A phenylalanine sits in a loop between helices of LuxU, the phosphorelay protein from Vibrio brasiliensis, offering a ring for a minibinder to lean on. Every structure and every claim about binding here is computed, not measured.

The target: MEYSCTELNYLINNVCFGNEADAMSLIKNLRSEILALGICCDPTSQSFVSIEDISSRKHKLVGSSGLLGLFSLSKYLREIVFIDGQFEYNYYTFVASIRAIISYLDELIRQLGKGKSYRCTCHIE

The starting binder: MNLEEFSFEYLEFDAEQLKKVIKEFENYEDVIDYLEDQMDKEPKNSVLYKLFLIFYKYYKKKAQ

Modelled complex:
Amino acid sequence: MEYSCTELNYLINNVCFGNEADAMSLIKNLRSEILALGICCDPTSQSFVSIEDISSRKHKLVGSSGLLGLFSLSKYLREIVFIDGQFEYNYYTFVASIRAIISYLDELIRQLGKGKSYRCTCHIE
Amino acid sequence: MNLEEFSFEYLEFDAEQLKKVIKEFENYEDVIDYLEDQMDKEPKNSVLYKLFLIFYKYYKKKAQ
């Protein structure tokens, strides 16, 4: 997944009605939910939950990402498959995916932190 | 579309589609009630809660 100025502008303008602080807050909460899901996938964690619960939480994040207009993230999450009885495989596969997702979200946060005048606009047309 | 089915099976559902659902209400007070109900279903620290709160504030201003 790569930074998309089109997706960021959609989030700011169409979801947050132009409020960049709200866009930042949404991205940060999404980031926290992704990390929390990662902890729930760890079979050695006290927060470990069933495959059904993990799949349900991931599906909700697919929907949440889509509502934010982060379609690249929503598609990426949708393509992650959890295999029943394969707890270690599911965990290590999802940890690798988390790294990519967090990198994407952190770039969105970095671009928002620059303010409008300094933000990358290289994807306009 | 049934509003209770809003988040289910909509893999590319976005804010514009949510706005279209909202336009099917007859008045802003029904929209505000819908958004309050959605917020009540979500933890206050969740992204969905904050999304609905952003929409709630927006439509509450429009109802005034």
């Amino acid at each position: 997944m790569e930074y998309s100025c089109t997706e960021l502008n959609y989030l700011i303008n169409n979801v947050c009605f132009g409020n960049e602080a709200d866009a930042m807050s949404l991205i940060k909460n999404l980031r926290s939910e992704i990390l929390a899901l990662g902890i729930c996938c760890d079979p050695t964690s006290q927060s470990f939950v069933s495959i059904e619960d993990i799949s349900s939480r991931k599906h909700k994040l697919v929907g949440s990402s889509g509502l934010l207009g982060l379609f690249s993230l929503s598609k990426y999450l949708r393509e992650i498959v959890f295999i029943d009885g394969q707890f270690e495989y599911n965990y290590y596969t999802f940890v690798a995916s988390i790294r990519a997702i967090i990198s994407y979200l952190d770039e969105l946060i970095r671009q928002l932190g620059k303010g409008k005048s300094y933000r990358c606009t290289c994807h306009i047309e | 579309m049934n509003l209770e089915e809003f988040s289910f099976e909509y893999l590319e559902f976005d804010a514009e589609q949510l706005k279209k659902v909202i336009k099917e209400f007859e008045n802003y007070e029904d929209v505000i009630d819908y958004l309050e109900d959605q917020m009540d279903k979500e933890p206050k620290n969740s992204v969905l809660y904050k999304l609905f709160l952003i929409f709630y504030k927006y439509y509450k201003k429009k109802a005034q």

Each step is compared with the parent, the best design so far. Mutations are always in the binder, and the residues they touch are the target's.

## Step 1

We begin with asparagine in place of Lys19, threonine in place of Asn45 and leucine in place of Ile54. Lys19 hydrogen-bonds to Asn14's backbone and touches Phe17, Asn45 grazes Asn29, and Ile54 lies against Cys16, Phe17, Asp22 and Leu26.

The variant ranks lower. Asn19 loses the hydrogen bond, and neither it nor Leu54 reaches Phe17, which may explain the drop.

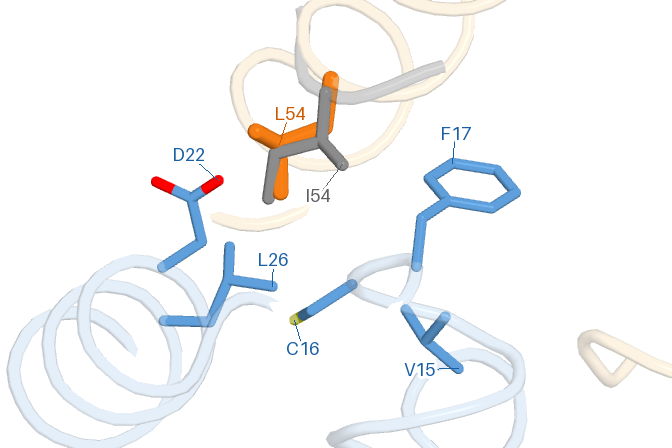
Leucine (orange) replaces Ile54 (gray), with the target's Cys16, Phe17, Asp22 and Leu26 in blue. Each close-up shows one of several predicted models, with close polar atoms joined by dashes; the discussion ignores those that don't recur across predictions.

## Step 2

Next comes tyrosine in place of Phe13, which touches Leu67, and serine in place of Val47, which nestles among Leu26, Leu30, Glu33 and Leu68.

The ranking holds level, so the parent stays. Tyr13 adds a backbone hydrogen bond to Leu67. Ser47 hydrogen-bonds to Asn29, Glu33 and Leu30's backbone, perhaps offsetting its lost hydrophobic packing.

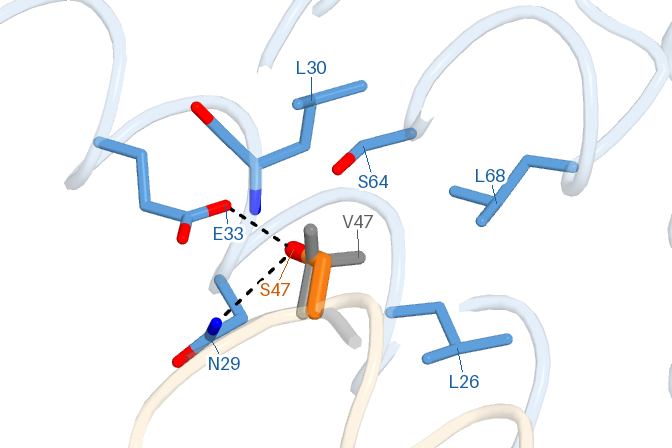
Serine replaces Val47 near the target's Asn29, Leu30 and Glu33.

## Step 3

Now take histidine in place of Glu12, which skims Arg78, and methionine in place of Asp14, which rests on Tyr10 and Phe71.

This is a predicted loss. His12 reaches Phe71, but Met14 leaves both rings. A long, greasy side chain may suit this loop position poorly.

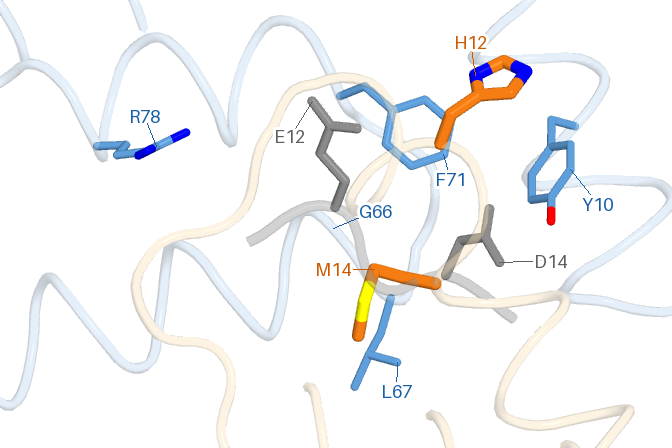
Methionine replaces Asp14 and histidine replaces Glu12 near the target's Tyr10 and Phe71.

## Step 4

Here we have methionine in place of Phe6, asparagine in place of Leu11 and phenylalanine in place of Tyr58. Phe6 has no lasting partner, Leu11 touches Arg78, and Tyr58 touches Phe17.

The ranking hardly moves. Asn11 hydrogen-bonds to His59, and Phe58 stays on Phe17, suggesting the tyrosine hydroxyl is dispensable.

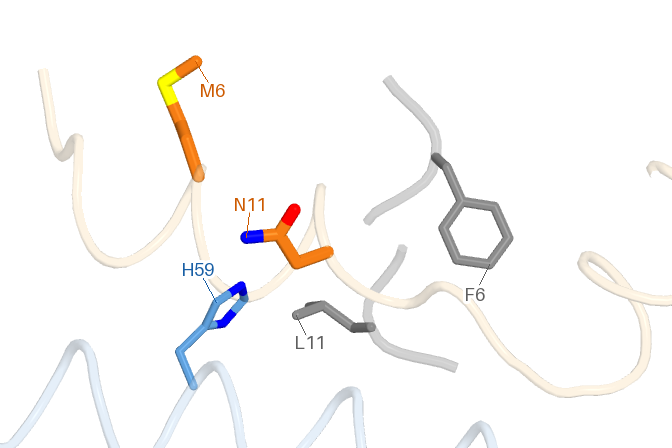
Asparagine replaces Leu11 and methionine replaces Phe6, with the target's His59 and the old binder overlaid on the new pose.

## Step 5

Consider glutamine in place of Ser46, phenylalanine in place of Val47 and aspartate in place of Tyr58. Ser46 brushes Asn29 and Glu33, Val47 sits among leucines, and Tyr58 meets Phe17.

The design underperforms in silico. It docks differently, with Phe47 on Leu35 and Ile39, and Asp58 near the like-charged Glu52. Crowding at 47 or losing the ring at 58 could be responsible.

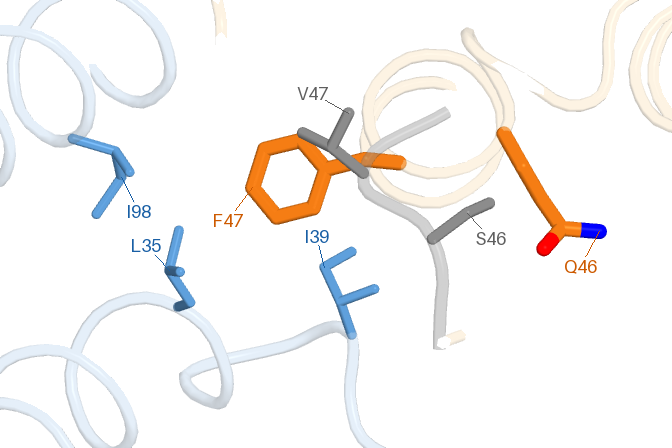
Phenylalanine replaces Val47 and glutamine replaces Ser46, with the target's Leu35 and Ile39 and the old binder overlaid on the new pose.

## Step 6

This step puts phenylalanine in place of Leu11, which touches Arg78, and tyrosine in place of Phe13, which touches Leu67.

We see neither a predicted gain nor a loss. Both new rings only skim the target, so the old contacts may contribute little.

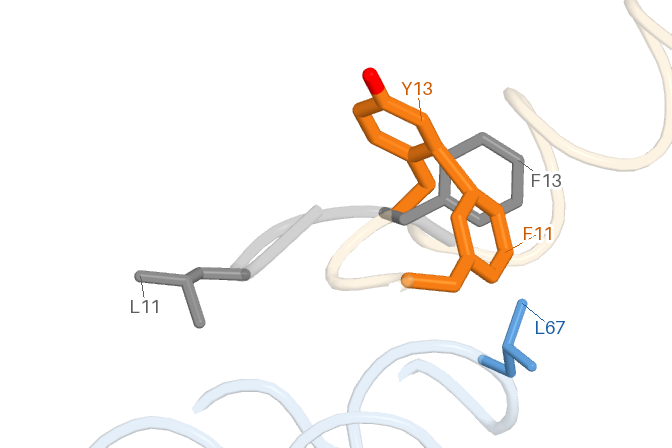
Phenylalanine replaces Leu11 and tyrosine replaces Phe13, with the target's Leu67 and the old binder overlaid on the new pose.

## Step 7

Now it is arginine in place of Glu9, which grazes His59, and leucine in place of Ile54, on the patch around Phe17.

The pair is predicted to destabilize the complex, despite a new salt bridge from the binder's Glu12 to Arg78. Arg9 finds no steady partner, and Leu54 again misses Phe17. Isoleucine's branching probably fits better, though neither test isolates it.

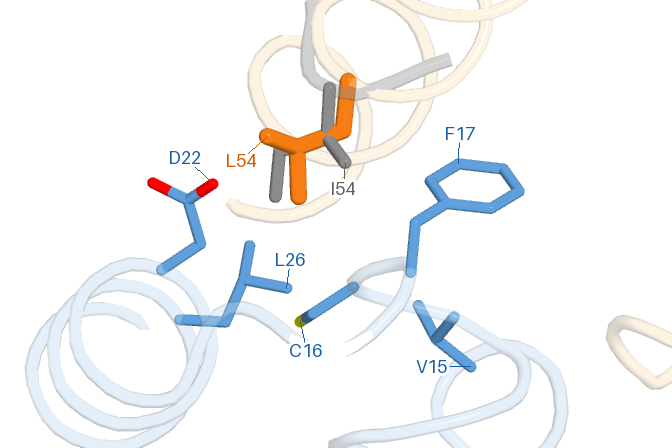
Leucine replaces Ile54 beside the target's Cys16, Phe17, Asp22 and Leu26.

## Step 8

We try tyrosine in place of Phe13, leucine in place of Asp14 and phenylalanine in place of Leu48. The originals touch, respectively, Leu67; Tyr10 and Phe71; and Lys60 and Ser64.

The predicted loss is large, and no reliable pose emerges. Tyr13 was tolerated before, so suspicion falls on the other mutations.

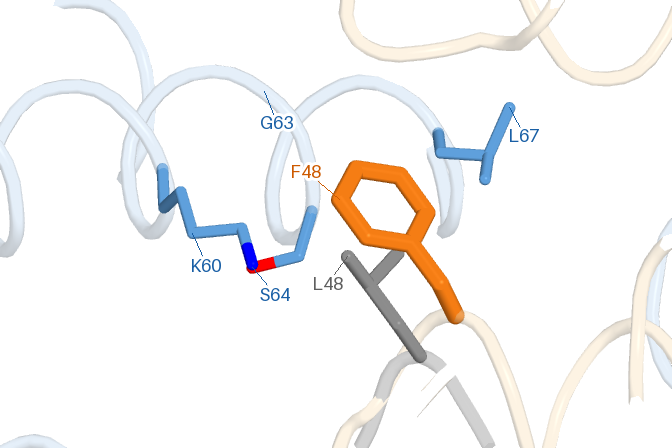
Phenylalanine replaces Leu48 near the target's Lys60, Ser64 and Leu67.

## Step 9

Next is tyrosine in place of Asn45, just brushing Asn29, and tryptophan in place of Tyr58, against Phe17.

The result is roughly a tie. Both keep the same partners, so the larger rings apparently add little.

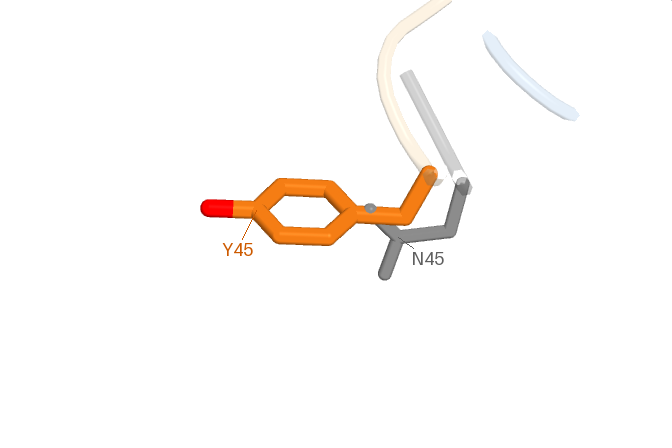
Tyrosine replaces Asn45, with no target residue close enough to draw.

## Step 10

Take tyrosine in place of Phe8, which skims His59, and asparagine in place of Asp14, on Tyr10 and Phe71.

This ranks alongside the parent. Tyr8 has no stable contact, while Asn14 retains Phe71. Position 14 may depend more on a short, polar side chain than on charge.

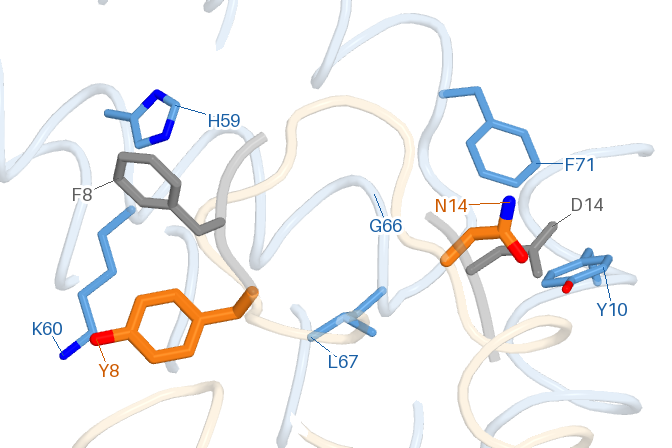
Asparagine replaces Asp14 and tyrosine replaces Phe8, with the target's Tyr10, His59 and Phe71.

## Step 11

Here come tyrosine in place of Leu11, histidine in place of Ser46 and lysine in place of Val47. Leu11 touches Arg78, Ser46 grazes Asn29 and Glu33, and Val47 occupies its leucine-lined hollow.

The variant ranks far lower, with no dependable pose. Burying a long, charged lysine among leucines is a plausible cause.

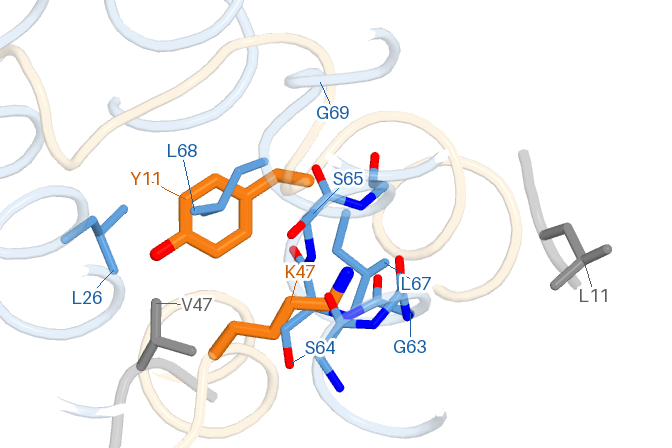
Lysine replaces Val47 and tyrosine replaces Leu11, overlaid on the earlier pose with the target's Leu26, Leu67 and Leu68.

## Step 12

We turn to methionine in place of Leu11, against Arg78, and phenylalanine in place of Tyr58, against Phe17.

The prediction is essentially unchanged. Phe58 keeps its partner and Met11 has no steady one, again suggesting that position 11 is forgiving.

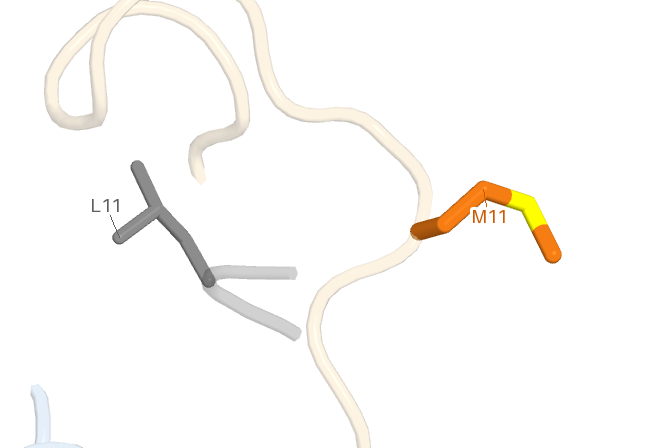
Methionine replaces Leu11, with the old binder overlaid on the new pose and no target residue close enough to draw.

## Step 13

Now we have glutamine in place of Asp14, on Tyr10 and Phe71, and valine in place of Ala15, on the target's Val15.

Together they underperform in silico. The new valine adds Tyr10 and Leu67, while Gln14 keeps only Phe71. The contacts don't explain the loss, although lengthening residue 14 is a suspect.

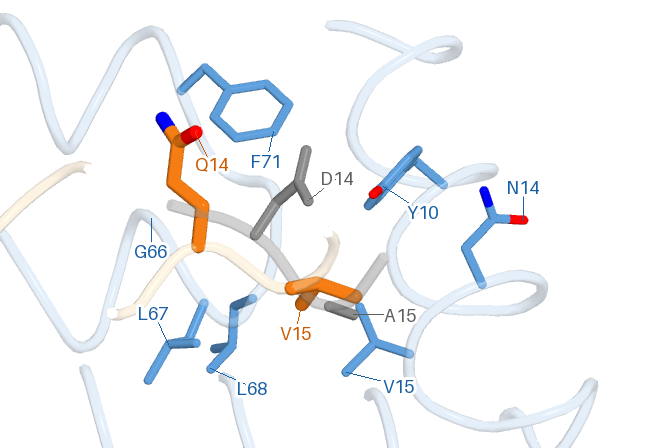
Valine replaces Ala15 and glutamine replaces Asp14 near the target's Tyr10, Val15, Leu67 and Phe71.

## Step 14

Consider histidine in place of Val21, glutamate in place of Pro43 and histidine in place of Tyr58. Only Tyr58 steadily touches the target, at Phe17.

This design ranks higher and becomes the parent. His58 keeps a ring on Phe17, and the others still lack partners, so the contacts leave the gain unexplained.

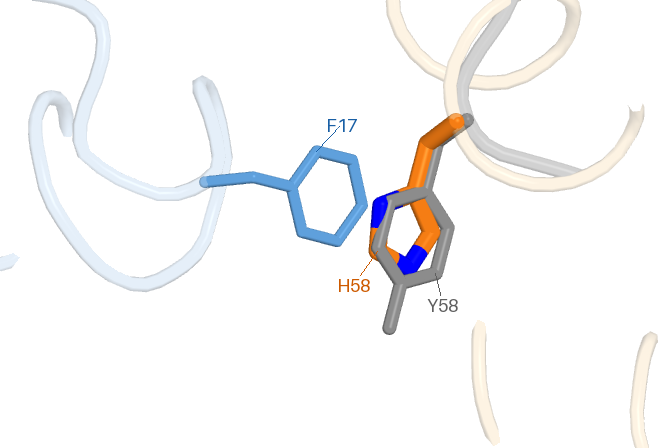
Histidine replaces Tyr58 beside the target's Phe17.

## Step 15

Next, leucine goes in place of Asp14, now resting on Phe71, and threonine in place of Lys19, which touches Phe17 and hydrogen-bonds to Asn14's backbone.

A predicted loss follows, and the parent stays. Leu14 shifts to Leu67, and Thr19 loses both partners, probably because it lacks lysine's reach.

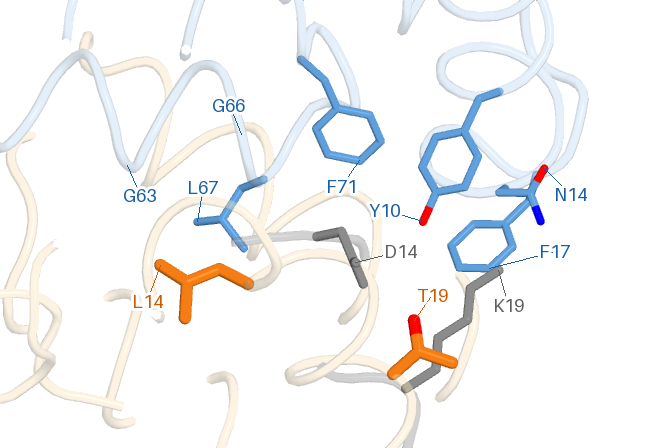
Leucine replaces Asp14 and threonine replaces Lys19 near the target's Asn14, Phe17, Leu67 and Phe71.

## Step 16

Here is alanine in place of Gln17, which has no steady contact, and alanine in place of Leu51, which touches Leu67.

The pair outperforms the parent in silico and is carried forward. Ala51 still touches Leu67, and the binder's Ala15 gains Leu67 and a backbone hydrogen bond to Gly66, though some contacts elsewhere lapse. Less bulk at 51 may let the binder settle closer.

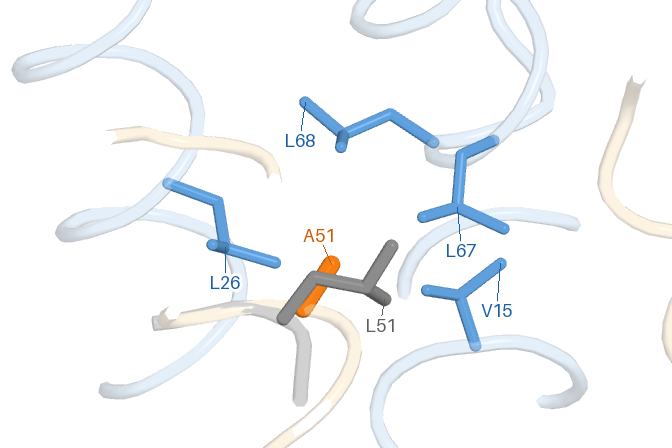
Alanine replaces Leu51 near the target's Val15, Leu26, Leu67 and Leu68.

## Step 17

We try tyrosine in place of Glu4, on His59, and histidine in place of Val47, now among Asn29, Leu30, Glu33, Ser64 and Leu68.

This ranks lower and is dropped. His47 hydrogen-bonds to Glu33 and Ser64, but Tyr4 loses His59 and the bond to Gly66 disappears. The bulky imidazole may nudge the binder out of position.

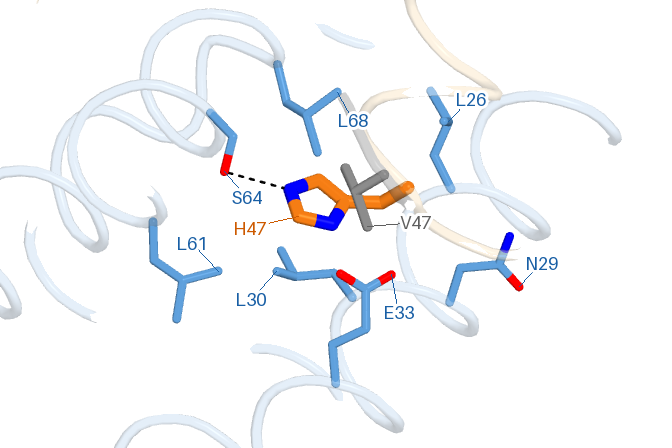
Histidine replaces Val47 among the target's Asn29, Glu33, Ser64 and Leu68.

## Step 18

Now take isoleucine in place of Ala15, which touches Tyr10 and Leu67 and bonds to Gly66, and threonine in place of Val47, in the hollow beside Glu33.

The pair is predicted to stabilize the complex, and both are kept. Ile15 adds the target's Val15 and Phe71. Thr47 hydrogen-bonds to Asn29, Glu33 and Leu30's backbone while touching Ser64 and Leu68, seemingly combining serine's hydroxyl with valine's shape. Either mutation could be responsible.

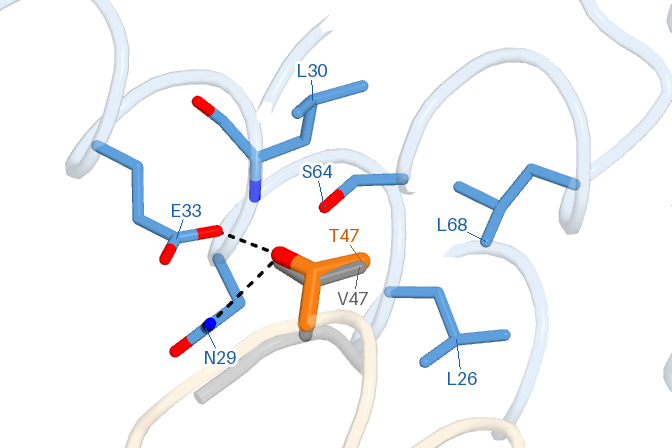
Threonine replaces Val47 among the target's Asn29, Leu30, Glu33 and Leu68.

## What LuxU asks of a binder

The best design carries the mutations of steps 14, 16 and 18, and ranks far higher than the start, with a confidently predicted interface.

Its sequence: MNLEEFSFEYLEFDIEALKKHIKEFENYEDVIDYLEDQMDKEEKNSTLYKAFLIFYKHYKKKAQ

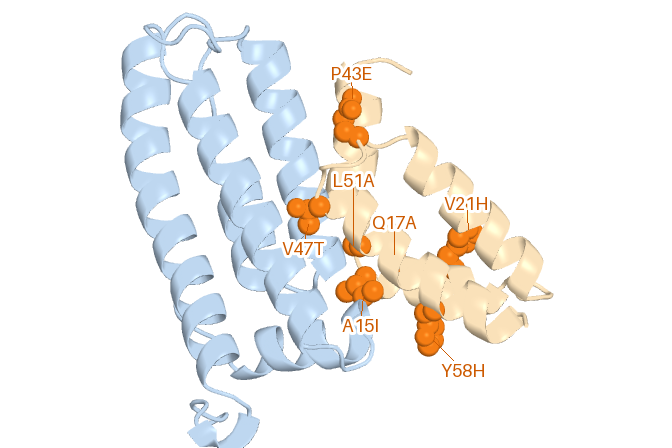
The final complex shows the target in pale blue, the binder in pale orange and the changed side chains as orange spheres.

The predictions favor hydrophobic cover for the target's Leu67, supplied by the binder's Phe13, Ile15, Leu18, Leu48, Phe52 and a small Ala51. Around the target's Phe17, they favor the binder's Ile54, Phe55 and a ring at 58. The hollow by the target's Glu33 suits a compact residue at 47, with threonine offering both packing and hydrogen bonds. Binder position 14 seems best short and polar, and Lys19 long enough to reach the target's Asn14.

What they disfavor, always in combination with other mutations, is bulk at 47, longer or greasy residues at 14, shorter ones at 19 and leucine at 54.